The target is a thioesterase from Atopobiaceae.

Target sequence: MSESNTTSQQAIDEQRRLLEKRLPVDFKEVRCLGDMELLSVAPREIRLRTHIADDALNPRGFAHGGWLFTLCDASSGALVFSHGLDCVTQNASINYLHGGWPGDTVDIDVRALHWGRTTIVNEVTLTNQDGRPLAVATMTMYVMR

Starting binder sequence: SSGVTPKHYRRYKNLISELAEKAKDHPEIQKAAREVDAMLNRVAAGEATKEQLQAKVNKLRRAFEKAFGD

All structures and outcomes here are computed predictions rather than measurements, so real binding may differ.

## Design 1

On the binder's first helix, Tyr12 hydrogen-bonds to target Asp54 and touches Pro102, while the backbone of binder Asp70 bonds to target Arg132. What follows from changing tyrosine 12 to methionine and aspartate 70 to tyrosine?

Predicted affinity decreases sharply, and no reliable complex emerges. Methionine lacks tyrosine's ring and hydroxyl, a plausible cause, though either substitution could contribute.

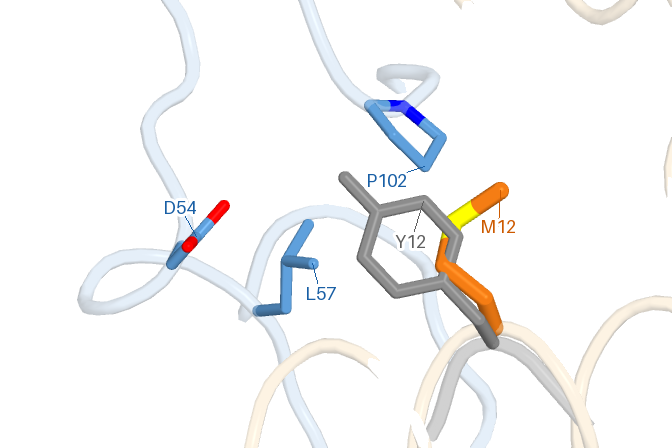
Tyrosine 12 to methionine, with the old side chain gray, the new one orange, and target Asp54, Leu57 and Pro102 blue. Throughout, dashed lines are the polar contacts of just the one model drawn; some don't hold up in repeat predictions, and the text doesn't count them.

## Design 2

Binder His8 touches target Asp54 and hydrogen-bonds to Asp55; binder Arg11 lies along target Leu57, Asn58 and Pro59, bonding to the Leu57 backbone. How do histidine 8 to alanine and arginine 11 to aspartate fare?

Predicted binding is essentially unchanged, and the starting binder remains the current lead. Ala8 still touches target Asp54, and Asp11 meets target Leu57 and Pro59. Binder Lys7 takes over the backbone hydrogen bond, which may offset the losses.

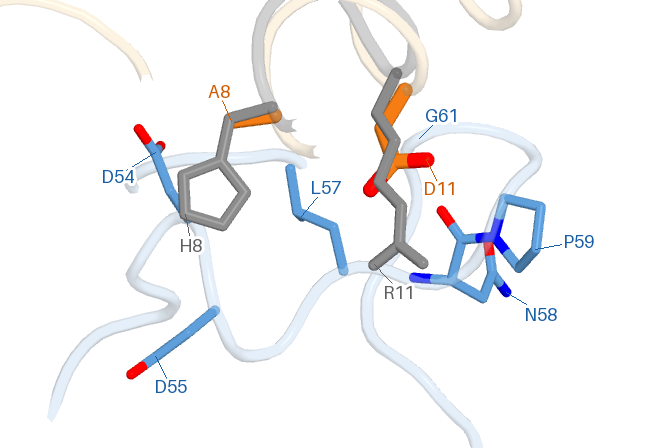
Histidine 8 to alanine and arginine 11 to aspartate, near target Asp54, Asp55, Leu57 and Pro59.

## Design 3

What if the only substitution is arginine 11 to isoleucine, replacing the side chain that bonds to the backbone of target Leu57?

Predicted affinity increases, making this the current lead. Ile11 rests against target Leu57 and Pro59 without that bond. These nonpolar side chains probably suit a compact hydrophobic partner better than a flexible, charged one.

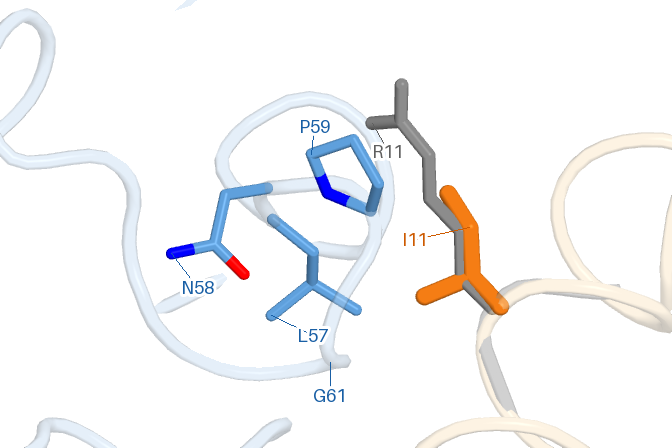
Arginine 11 to isoleucine, beside target Leu57, Asn58 and Pro59.

## Design 4

Binder Leu15 sits against target Gly61, Phe62 and Pro102, and Val57, on the binder's third helix, meets the same proline. What comes of leucine 15 to threonine with valine 57 to isoleucine?

The predicted loss is large, and the binder cannot be placed reliably. Smaller, polar threonine may cover this nonpolar patch poorly, although crowding by isoleucine is also possible.

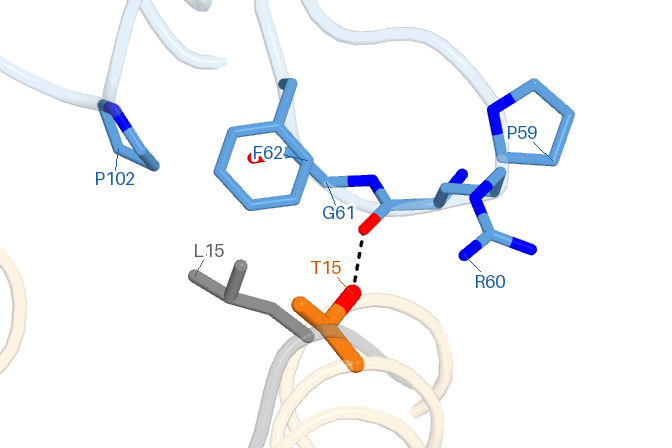
Leucine 15 to threonine, near target Gly61, Phe62 and Pro102.

## Design 5

Target Asp54 forms a hydrogen bond with binder Tyr12 and a salt bridge with binder Lys50. What is the effect of tyrosine 12 to asparagine plus lysine 50 to arginine?

Predicted binding is greatly reduced, leaving the arrangement uncertain. Arginine keeps the positive charge, so suspicion falls on asparagine, which is probably too short to stand in for tyrosine.

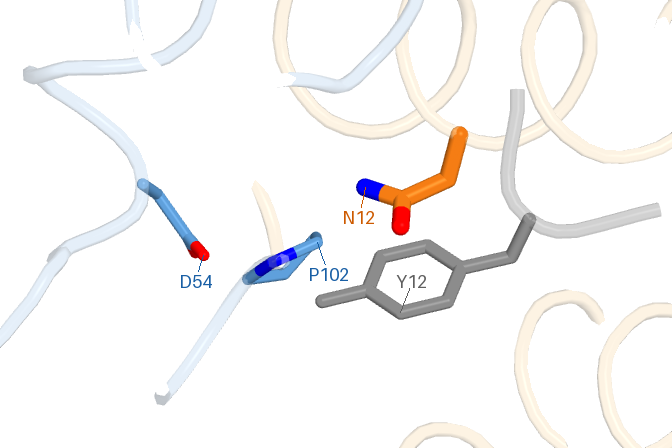
Tyrosine 12 to asparagine, beside target Asp54 and Pro102.

## Design 6

On the third helix, binder Gln54 hydrogen-bonds to the backbone of target Pro102. Binder Arg61 lies against target Trp101 and forms salt bridges with Asp104 and Asp130. How does the design respond to glutamine 54 to methionine and arginine 61 to methionine?

It becomes a far poorer predicted binder, with no dependable bound structure. Methionine cannot reproduce either residue's polar interactions, and both losses may matter.

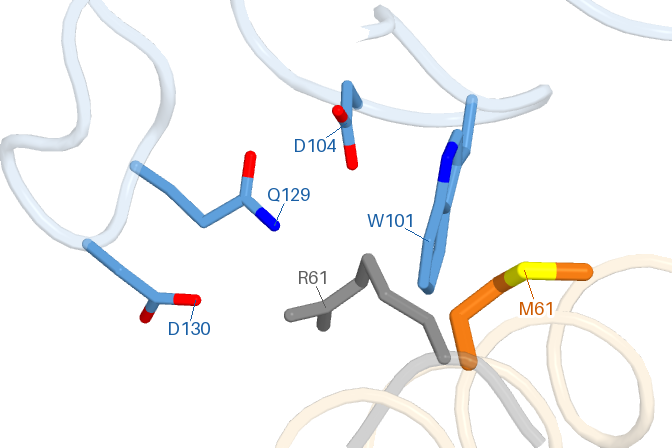
Arginine 61 to methionine, near target Trp101, Asp104 and Asp130.

## Design 7

What does tyrosine 12 to glutamine do alone, where the ring meets target Asp54 and Pro102?

Predicted affinity decreases steeply, and no trustworthy contacts can be read. This time the loss belongs to position 12. Glutamine can form hydrogen bonds, so tyrosine's reach and broad aromatic surface appear to matter too.

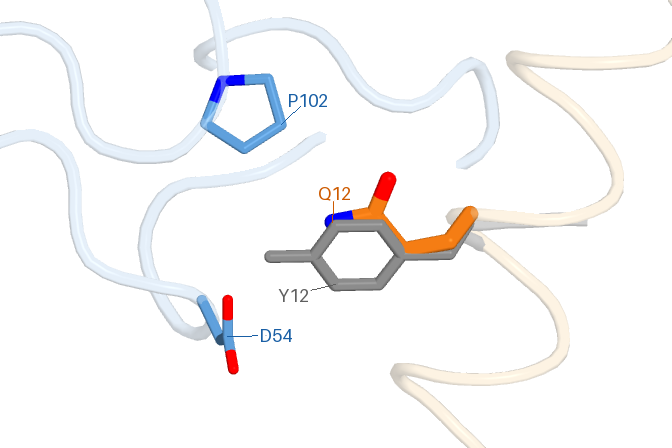
Tyrosine 12 to glutamine, beside target Asp54 and Pro102.

## Design 8

Further along the helix from Tyr12, binder Glu18 forms a salt bridge with target Arg60. What happens with tyrosine 12 to isoleucine and glutamate 18 to glutamine?

A large predicted loss follows, with the binder's placement unresolved. Hydrophobicity alone may not replace tyrosine, but removing the charge at position 18 clouds that inference.

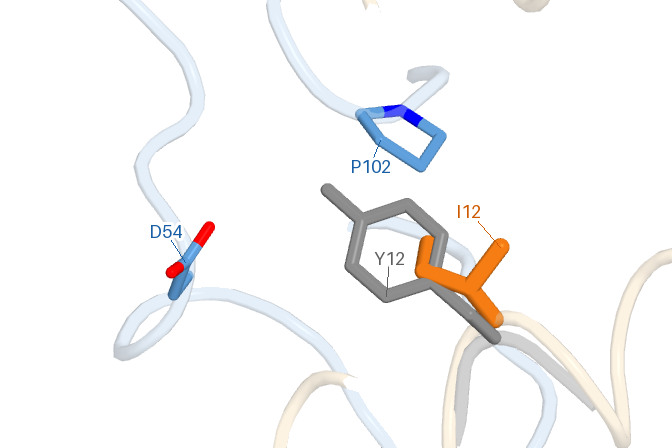
Tyrosine 12 to isoleucine, beside target Asp54 and Pro102.

## Design 9

Binder Leu19, on the first helix, leans against target Trp101. How does leucine 19 to aspartate compare with the current lead?

Predicted binding is reduced. Asp19 still touches the tryptophan, which binder Leu15 now reaches as well. The likely cost is chemical: a carboxylate beside a largely nonpolar ring gives up water and gets little in return.

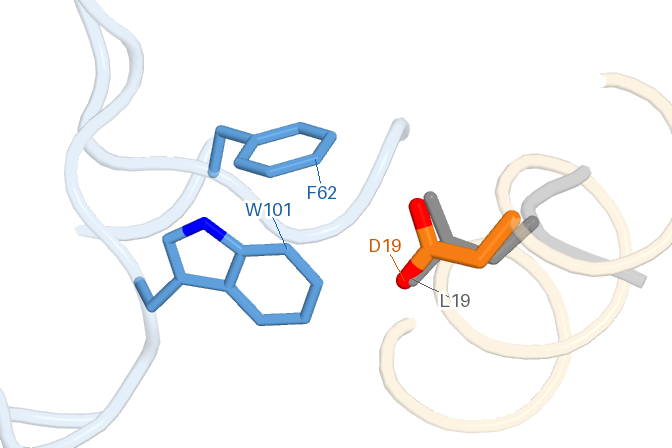
Leucine 19 to aspartate, near target Phe62 and Trp101.

## Design 10

Binder Glu18 pairs with target Arg60, and binder Arg61 with target Asp104 and Asp130. What results from glutamate 18 to aspartate together with arginine 61 to methionine?

Predicted affinity decreases greatly, and no convincing complex forms. Both designs carrying Met61 fare badly, which points toward the missing arginine, though neither isolates it. The shorter Asp18 might also struggle to reach its partner.

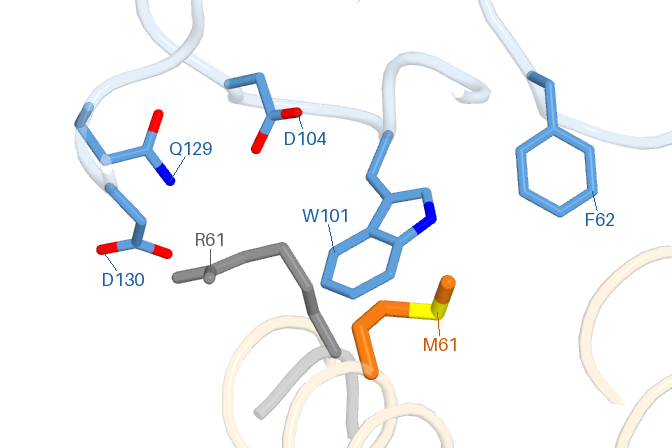
Arginine 61 to methionine, among target Phe62, Trp101, Asp104 and Asp130.

## Design 11

Binder Gln54 bonds to the backbone of target Pro102, and binder Phe64 touches target Trp101. How do glutamine 54 to tyrosine and phenylalanine 64 to tyrosine fare?

Predicted binding is improved, and both join Ile11 in the current lead. Tyr54 covers target Pro102 and Gly103, while Tyr64 stays against the tryptophan. Elsewhere, binder Val57 reaches target Trp101, binder Asn58 hydrogen-bonds to target Gln129, and binder Arg62 forms a salt bridge with target Asp130. The third helix seems to sit more snugly, though neither substitution can take sole credit.

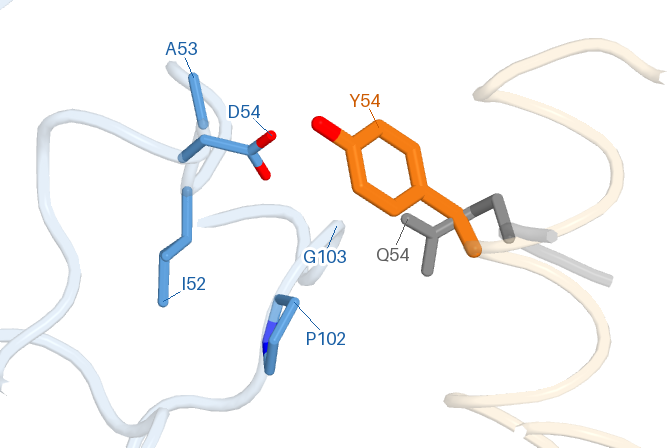
Glutamine 54 to tyrosine, near target Asp54, Pro102 and Gly103.

## Design 12

Binder His8 lies by target Asp54 and Asp55, and binder Ile11 by target Leu57 and Pro59. What do histidine 8 to arginine and isoleucine 11 to tyrosine bring?

They make a much poorer predicted binder. Arg8 bonds to the backbone of target Asp54 but loses Asp55, Tyr11 adds contact with target Asn58, and binder Tyr54 gains a hydrogen bond to target Asp54. These contacts do not readily explain so large a drop.

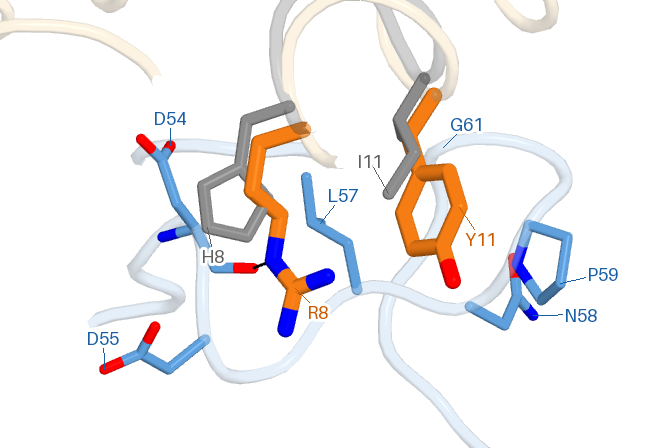
Histidine 8 to arginine and isoleucine 11 to tyrosine, near target Asp54, Asp55, Leu57 and Pro59.

## Design 13

In the current lead, Tyr12 bonds to target Asp54 and touches Leu57 and Pro102, while binder Leu19 meets target Trp101. What follows from tyrosine 12 to tryptophan and leucine 19 to lysine?

Predicted binding is sharply reduced. Trp12 retains only target Pro102, which binder Val57 no longer touches, and Lys19 lies against target Phe62 and Trp101. Both the lost hydrogen bond and a charge amid aromatic rings may contribute.

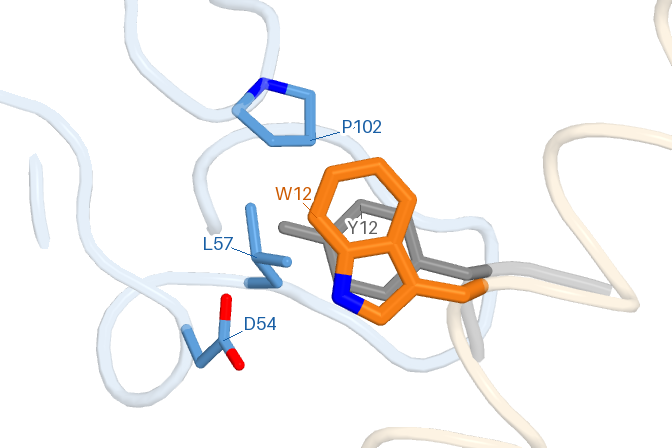
Tyrosine 12 to tryptophan, beside target Asp54, Leu57 and Pro102.

## Design 14

Binder Leu19 contacts target Trp101. Binder Glu65 forms a salt bridge with target Arg132 but also sits near the negatively charged Asp130. What is the effect of leucine 19 to valine and glutamate 65 to aspartate?

The pair gives a predicted gain and enters the current lead. Val19 keeps the tryptophan contact, and binder Leu15 gains contact with target Gly61 and Trp101. Asp65 holds the salt bridge and is no longer close to target Asp130. Less repulsion, closer packing or both could be responsible.

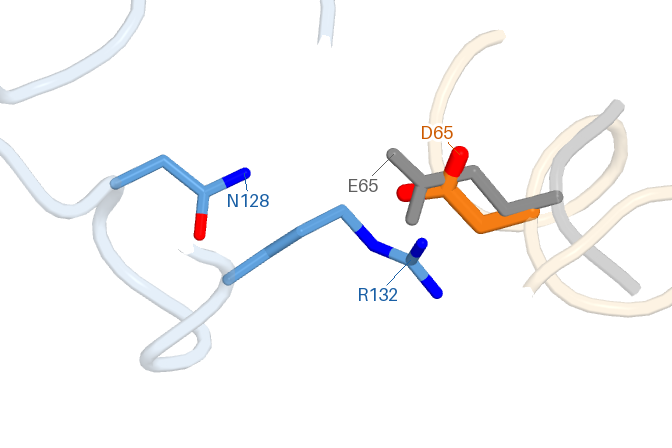
Glutamate 65 to aspartate, near target Asn128 and Arg132.

## Design 15

Binder Leu15 now nestles among target Gly61, Phe62, Trp101 and Pro102, and binder Tyr54 covers target Pro102 and Gly103. What happens with leucine 15 to aspartate and tyrosine 54 to histidine?

The predicted loss is severe, with no credible bound arrangement. Burying a charge in that nonpolar patch is the likeliest cause, though histidine's smaller ring may add to it.

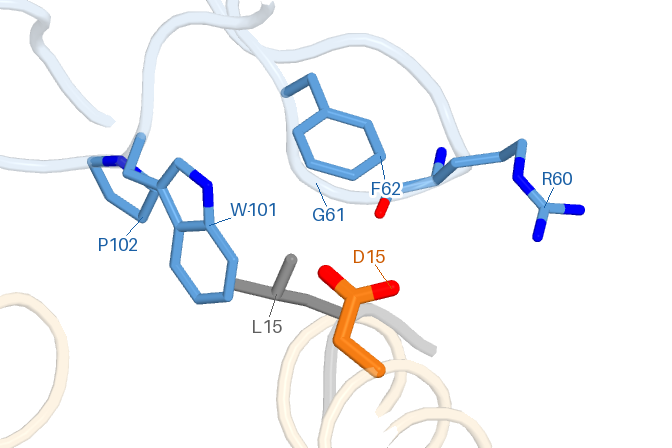
Leucine 15 to aspartate, among target Gly61, Phe62, Trp101 and Pro102.

## Design 16

Binder Arg61 lies along target Trp101 and pairs with Asp104 and Asp130. How does arginine 61 to tyrosine fare alone?

Predicted affinity decreases. Tyr61 touches target Trp101 and hydrogen-bonds to Asn128 and Asp130, but the arginine's salt bridges are gone, and binder Asp65 loses its packing against target Arg132. Neutral hydrogen bonds apparently do not replace a positive charge beside these aspartates.

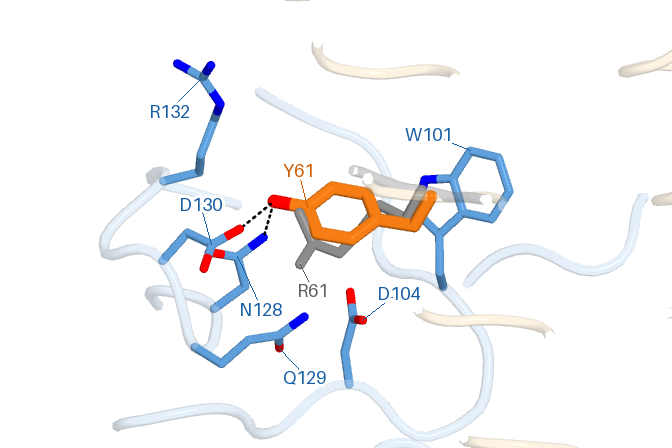
Arginine 61 to tyrosine, near target Trp101, Asp104, Asn128 and Asp130.

## What the predictions favor

Design 14 is the best overall, a far better predicted binder than the start, with a confidently modelled interface. It carries arginine 11 to isoleucine, leucine 19 to valine, glutamine 54 to tyrosine, phenylalanine 64 to tyrosine and glutamate 65 to aspartate.

Its sequence: SSGVTPKHYRIYKNLISEVAEKAKDHPEIQKAAREVDAMLNRVAAGEATKEQLYAKVNKLRRAYDKAFGD

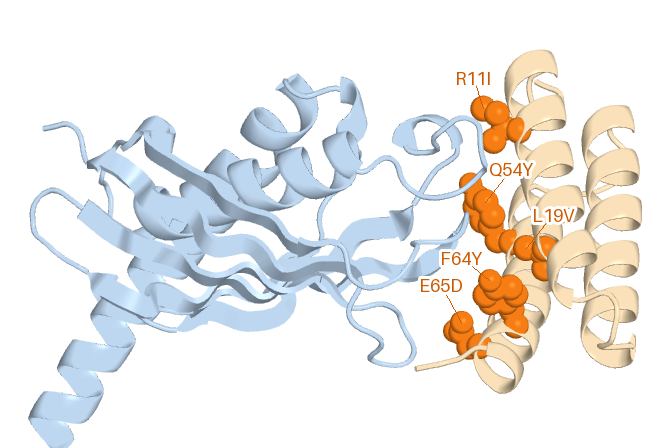
The final complex, with the target pale blue, the binder pale orange and side chains that differ from the start as orange spheres.

On the binder's first helix, the predictions favor isoleucine at 11 against target Leu57 and Pro59, and tyrosine at 12 spanning target Asp54 and Pro102. Leucine at 15 and a nonpolar residue such as valine at 19 appear to suit the patch around target Trp101.

On the third helix, they favor arginine at 61 for target Asp104 and Asp130. Tyrosines at 54 and 64, against target Pro102 and Trp101, are supported as a pair, and aspartate at 65, beside target Arg132, only alongside binder Val19.

They disfavor replacing binder Tyr12, removing the charge at 61 or placing a charge at 19. Evidence from paired substitutions also argues against polar residues at 15 and against enlarging positions 8 and 11 together.